The target was a type II toxin-antitoxin system PemK/MazF family toxin from Halobacteria.

Target sequence: MSKLSAGDVCWAQDPTEAHSQRPVVVLAHETHPFSATDCTVMCIGTSAGKYHQTTPELTEKHLDGISFGNASYLMPWALYTIPPATVLNGATKGELTQEGRTLLKKSLISLVP

Starting minibinder sequence: SRENLSKEELIEAANRPMDAFEETGNEAYALLSFAIFFVFLFEDDDPEIEAAFEEADRRYRAR

The predicted pose of the binder on its target:
Amino acid sequence: MSKLSAGDVCWAQDPTEAHSQRPVVVLAHETHPFSATDCTVMCIGTSAGKYHQTTPELTEKHLDGISFGNASYLMPWALYTIPPATVLNGATKGELTQEGRTLLKKSLISLVP
Amino acid sequence: SRENLSKEELIEAANRPMDAFEETGNEAYALLSFAIFFVFLFEDDDPEIEAAFEEADRRYRAR
């Protein structure tokens, strides 16, 4: 069982296609309304700060069981529905802490028109 | 605390991007609406939020 849970942080085939792989936060999996088999994710990126008002930085207090070598940011505009098979289940998997979940919520709300 | 929105405020915040999707056709707004529902449904299976999500899905599919 490689069940993905909301709040998981893992590597996936890059949904933006800018790189071969990209870390993502899982927002929804088995109960996904678009497809019973699809997974909704938010991308994590390393491009610094041009849009930091809407791209809050993930630091060690936001993450458990995973870390990144470069400064990393939530990309709340970069939401994708992807097949679970494109998530790299053999790679390091972590999860958001409570502080990370709070940051995630704030990032999404910041985009609401 | 002041960062926490009420259930009604969260549903309203999720519905505004769906309104924008209906107005513009830009799929990114529909996905933002669904992402807000997903994030708030993480923590609690609430029938009112679930019903609001189903209505948002109907609005998306109807366009």

All structures and mutational effects described here came from computation rather than experiment.

The first variant carried F42D, and of the two, the starting design was the better predicted binder. Binder Phe42, in helix 2, had no steady partner on the target, yet with Asp42 the complex could not be modelled confidently. Lost contacts did not explain this, though a charge may have been costly beside a largely nonpolar surface. The starting design remained the reference, the best design so far and the basis for the next mutation.

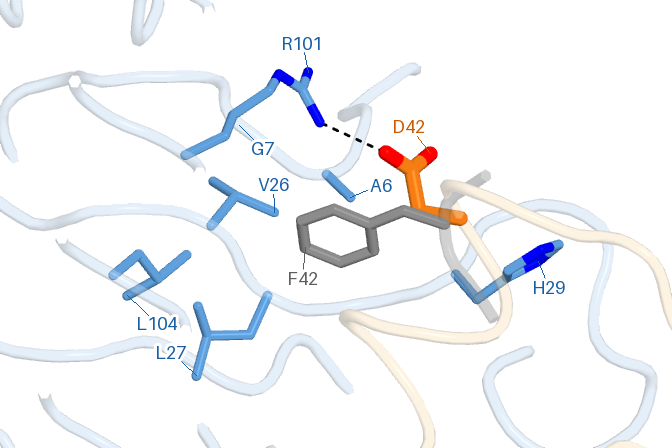
F42D near target Ala6, Leu27, Arg101 and Leu104, with the old side chain gray, the new one orange and target residues blue. These views use one predicted model apiece and draw its polar contacts as dashes; only those that persist from model to model count as bonds in the text.

Predicted binding under R2A was improved. Arg2, in the binder's N-terminal loop, had made no lasting contact, whereas Ala2 lay against target Lys106 and Ile109. Neighbouring binder Glu3 also reached target Thr102. Removing a long, positive side chain probably let the loop settle beside the lysine. This variant became the reference.

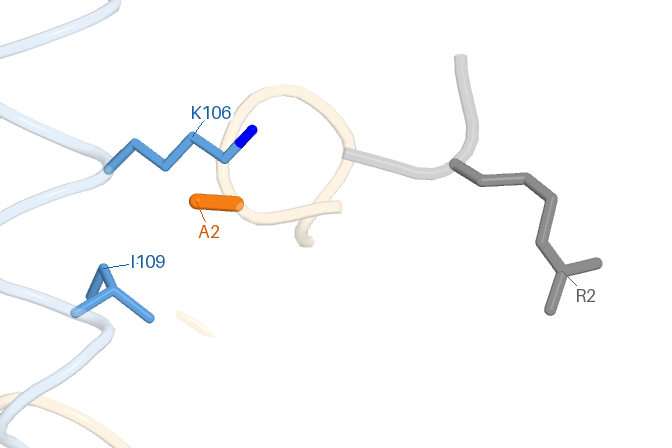
R2A beside target Lys106 and Ile109, with the old binder laid onto the new pose.

Variant D57V showed a loss in computed affinity. Both Asp57 and Val57, in binder helix 3, touched target Pro33, so the contacts offered no explanation. Asp57 was retained.

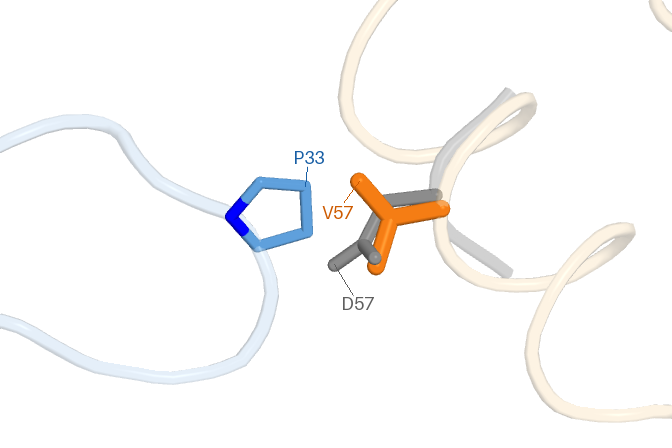
D57V beside target Pro33.

Between the reference and the F38V variant, neither was predicted to bind better. Phe38, in binder helix 2, spanned target Leu27, Ala28, Pro33 and Thr40, while Val38 reached only the first two. A smaller hydrophobic group apparently sufficed, but it brought no advantage, and Phe38 stayed.

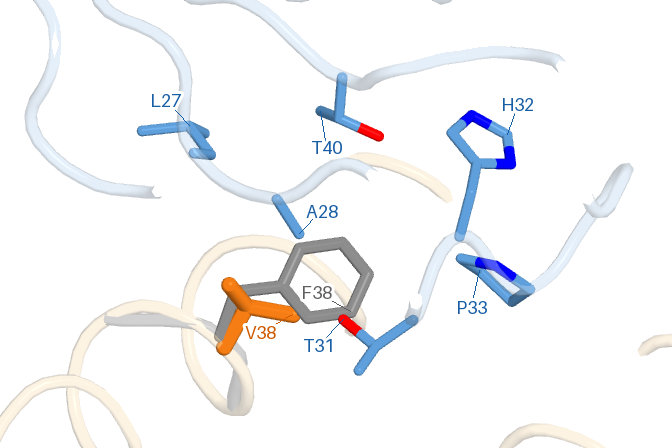
F38V among target Leu27, Ala28, Pro33 and Thr40.

Modelled binding under A35W was severely impaired. Ala35, in binder helix 2, sat against target Leu79 and Leu108, and with Trp35 no reliable binding arrangement emerged. The helix probably approached the target too closely here to admit an indole ring. The mutation was discarded.

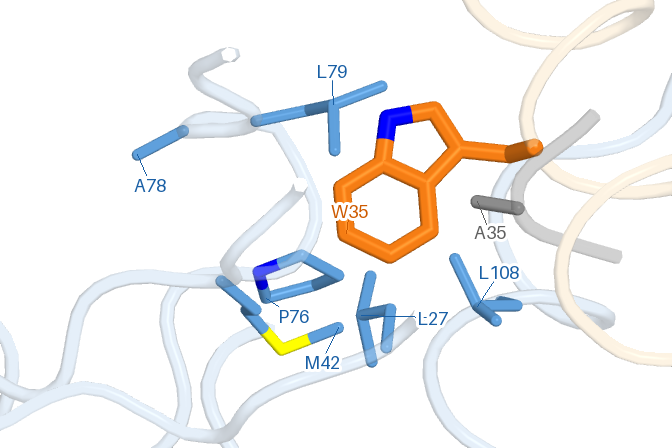
A35W among target residues including Leu79 and Leu108.

Variant E3D gave essentially no change in predicted affinity. Glu3, in the binder's N-terminal loop, rested on target Thr102, which the shorter Asp3 only grazed. That contact seemed to contribute little, and the reference stood.

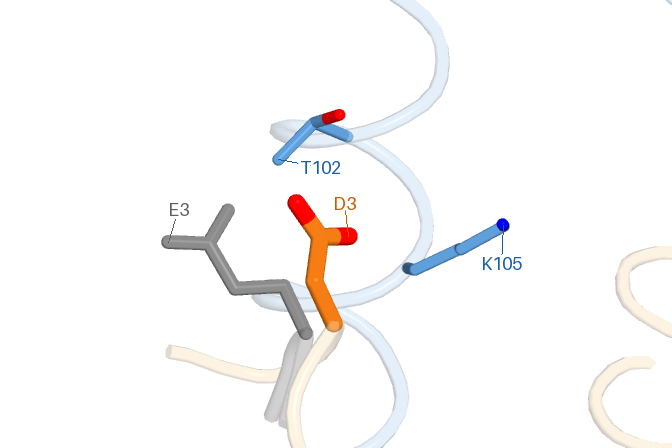
E3D near target Thr102 and Lys105.

Of the reference and the K7R variant, neither emerged as the better binder in the calculations. Position 7, in binder helix 1, kept its positive charge and had no steady target contact with either side chain. Some helix 2 contacts lapsed without evident cost. Lys7 was kept.

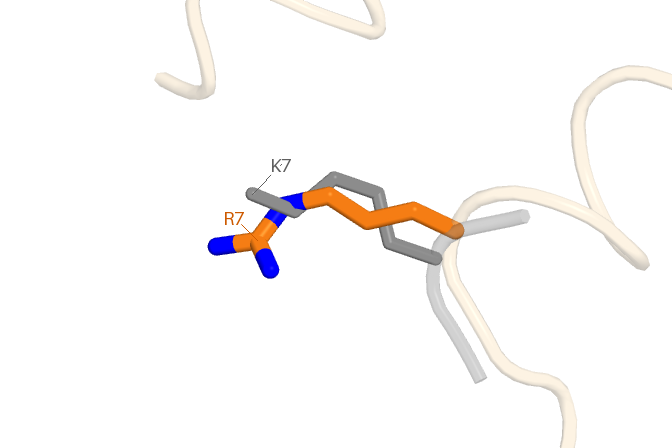
K7R, with no target residue close enough to be drawn.

Under V39I, predicted binding was greatly weakened. Val39, in binder helix 2, fitted against Leu104, Lys105 and Leu108 of a target helix, but the Ile39 binder could not be placed with confidence. Isoleucine is also hydrophobic and beta-branched and is only one carbon larger, which suggested a site with no room to spare. Val39 remained.

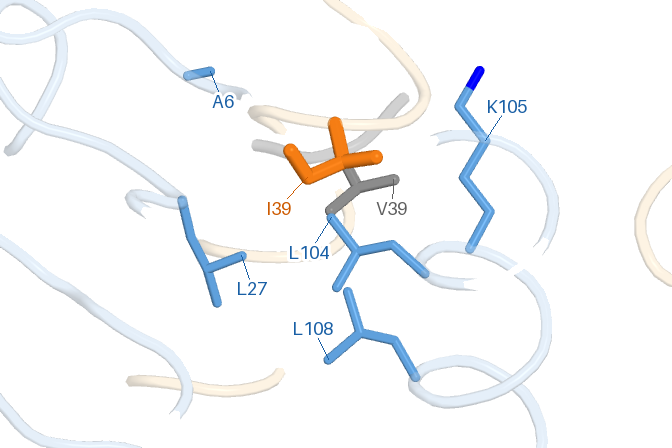
V39I among target residues including Leu104, Lys105 and Leu108.

Variant F40E brought a loss in modelled affinity. Phe40, in binder helix 2, lay across target Lys105 and Ile109. Glu40 instead formed a salt bridge with that lysine, and binder Leu32 lost contact with target Leu79. The ion pair may not have repaid the cost of bringing a carboxylate near nonpolar groups. The reference was unchanged.

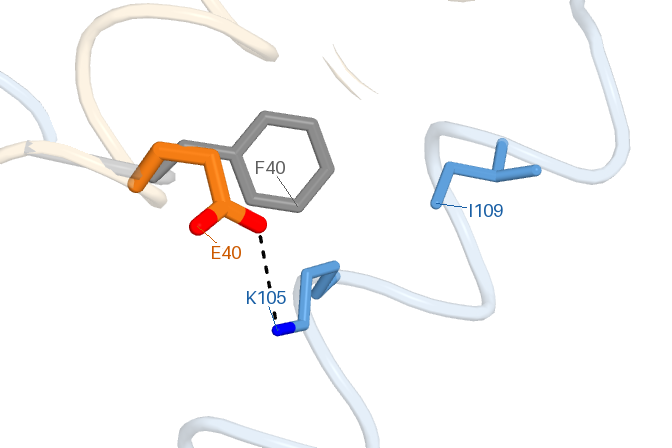
F40E beside target Lys105 and Ile109.

Of the reference and the A20V variant, the better predicted binder was the variant. Ala20, in binder helix 1, had no regular partner, while Val20 just brushed target Pro113. A little extra hydrophobic surface near the target's C-terminus may have helped, although so light a touch was an incomplete explanation, especially as binder Pro17 and Phe42 lost contacts. A20V joined R2A in the reference.

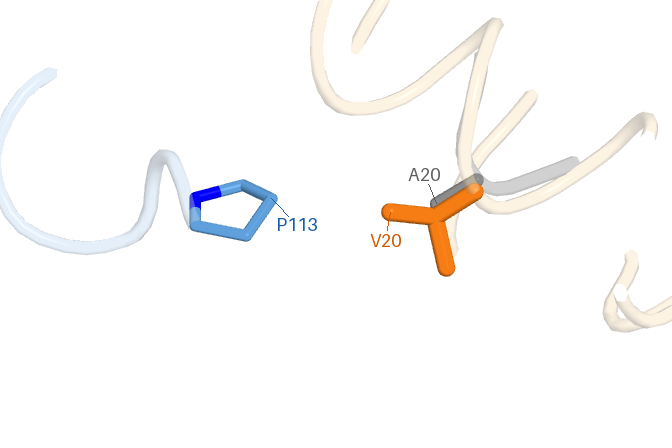
A20V beside target Pro113.

Binding under F40L was predicted to improve. Binder Leu40 only skimmed target Lys105 and gave up the phenylalanine's contact with target Ile109. Elsewhere, binder Pro17, Phe38 and Phe42 gained contacts with target Val112, Pro33 and Arg101, respectively, while some others disappeared. Since leucine and glutamate both lost Ile109, that loss alone could not explain F40E. A smaller side chain that stayed nonpolar perhaps let the helix seat better. F40L was carried forward.

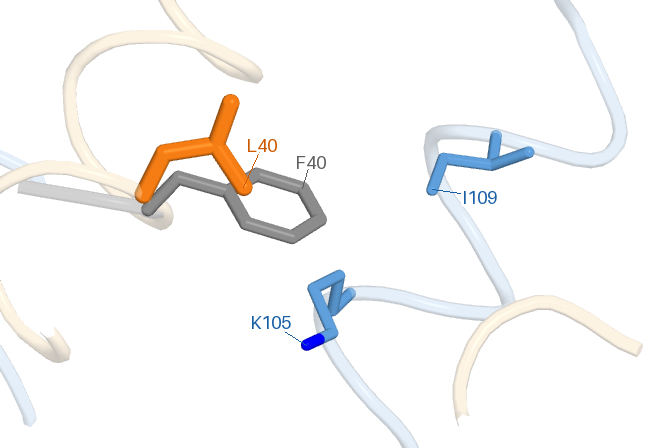
F40L beside target Lys105 and Ile109.

Variant E50R produced a gain in computed affinity. Neither Glu50 nor Arg50, in binder helix 3, steadily touched the target, and binder Phe53 lost its contact with target Pro33. The contacts therefore left the gain unexplained, though the charge reversal might have acted through longer-range electrostatics or the binder's own fold. E50R entered the reference.

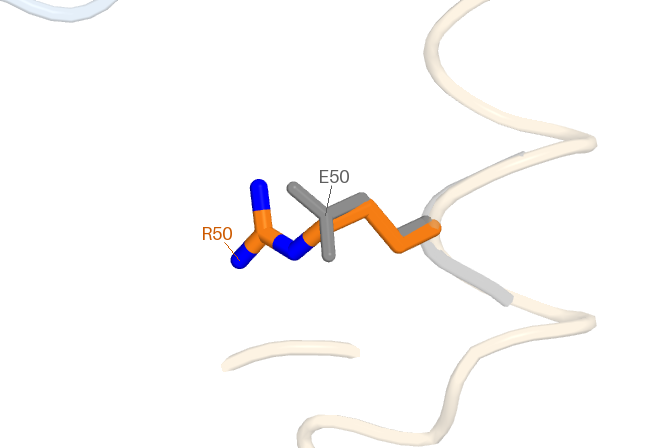
E50R, with no target residue close enough to be drawn.

Compared with the L32T variant, the reference was by far the better predicted binder. Leu32, in binder helix 2, bridged target Leu79 and Leu111, whereas Thr32 scarcely reached the former and lost the latter. A short, polar side chain probably left this hydrophobic patch poorly covered. Leu32 was retained.

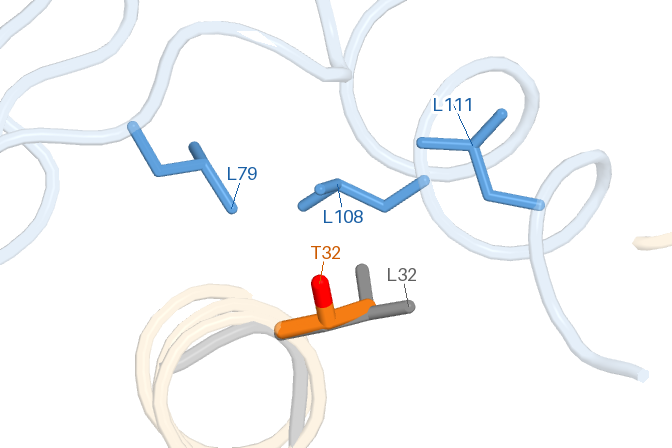
L32T among target Leu79, Leu108 and Leu111.

Modelled binding under R16L was impaired. Arg16, in binder helix 1, lay along target Val112 and Pro113 and hydrogen-bonded to the proline's backbone. Leu16, whose side chain cannot donate a hydrogen bond, kept only the valine contact. Binder Phe34 and Tyr60 also parted from target Phe34, suggesting that the arginine helped orient the whole binder. It was kept.

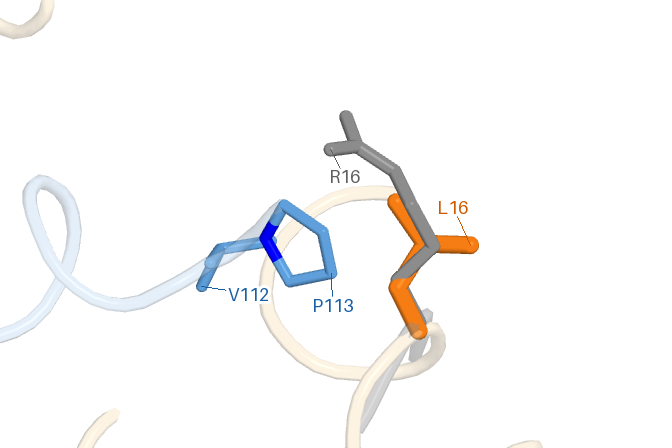
R16L beside target Val112 and Pro113.

Variant E43T showed a loss in predicted affinity. Glu43, in binder helix 2, both rested against target Lys105 and formed a salt bridge with it. Thr43 touched target Arg101 instead, while binder Leu31 and Leu32 lost contact with target Tyr80 and Leu79, respectively. A short, neutral residue seemed a poorer match for this basic stretch, and Glu43 stayed.

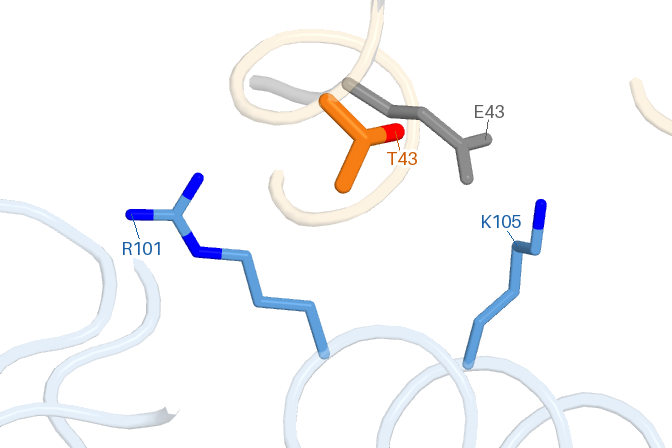
E43T near target Arg101 and Lys105.

Of the reference and the L32I variant, the reference was expected to bind better. Binder Ile32 kept the contact with target Leu111 but lost target Leu79. Binder Leu31 also lost target Tyr80, although binder Ile36 gained target Leu108. The penalty was smaller than with threonine, implying that hydrophobicity helped but that leucine's shape was needed to span the patch. The mutation was not adopted.

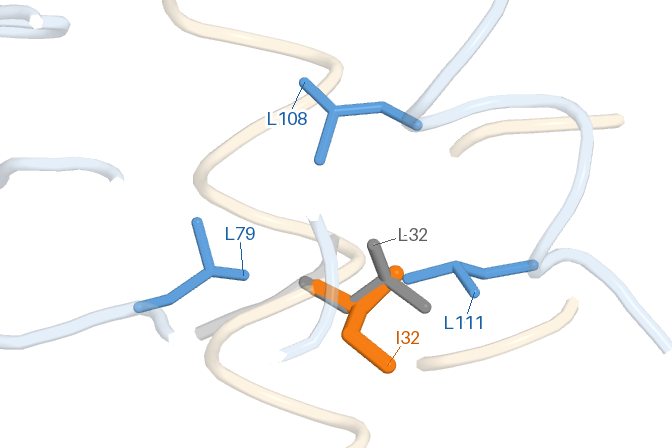
L32I among target Leu79, Leu108 and Leu111.

The best design overall combined R2A, A20V, F40L and E50R. It was predicted to bind far better than the starting design, and its interface was modelled with confidence.

Final sequence: SAENLSKEELIEAANRPMDVFEETGNEAYALLSFAIFFVLLFEDDDPEIRAAFEEADRRYRAR

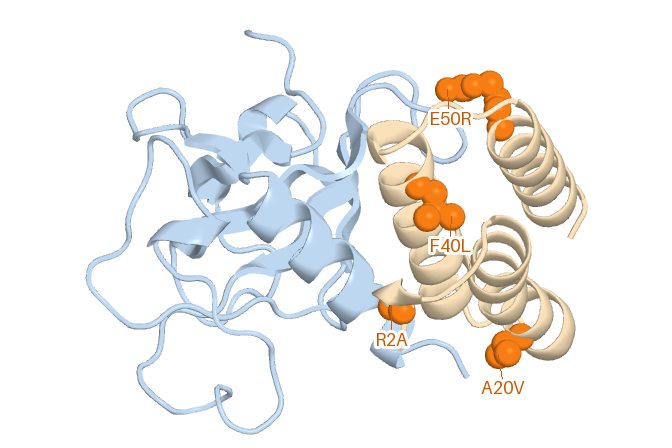
The final complex, with the target pale blue, the binder pale orange and side chains that differ from the start as orange spheres.

For this target, the predictions favored a closely fitted, largely hydrophobic helix 2. Its most sensitive positions called for leucine at 32 to span target Leu79 and Leu111, a small alanine at 35 against target Leu79 and Leu108, and valine at 39 against target Leu104 and Lys105. Binder Leu31, Phe34 and Tyr60 covered target Phe34 but were not varied, and binder position 38 accepted either phenylalanine or valine. Polar anchors flanked this core, with binder Glu43 pairing with target Lys105 and binder Arg16 bonding to the backbone of target Pro113.

Around the binder's edges, the predictions favored a small residue at 2, medium-sized aliphatic residues at 20 and 40, and, for reasons the contacts did not reveal, arginine at 50 and aspartate at 57. They disfavored extra bulk at 35 or 39, beta-branching at 32, acidic side chains at 40 or 42, and the removal of either polar anchor.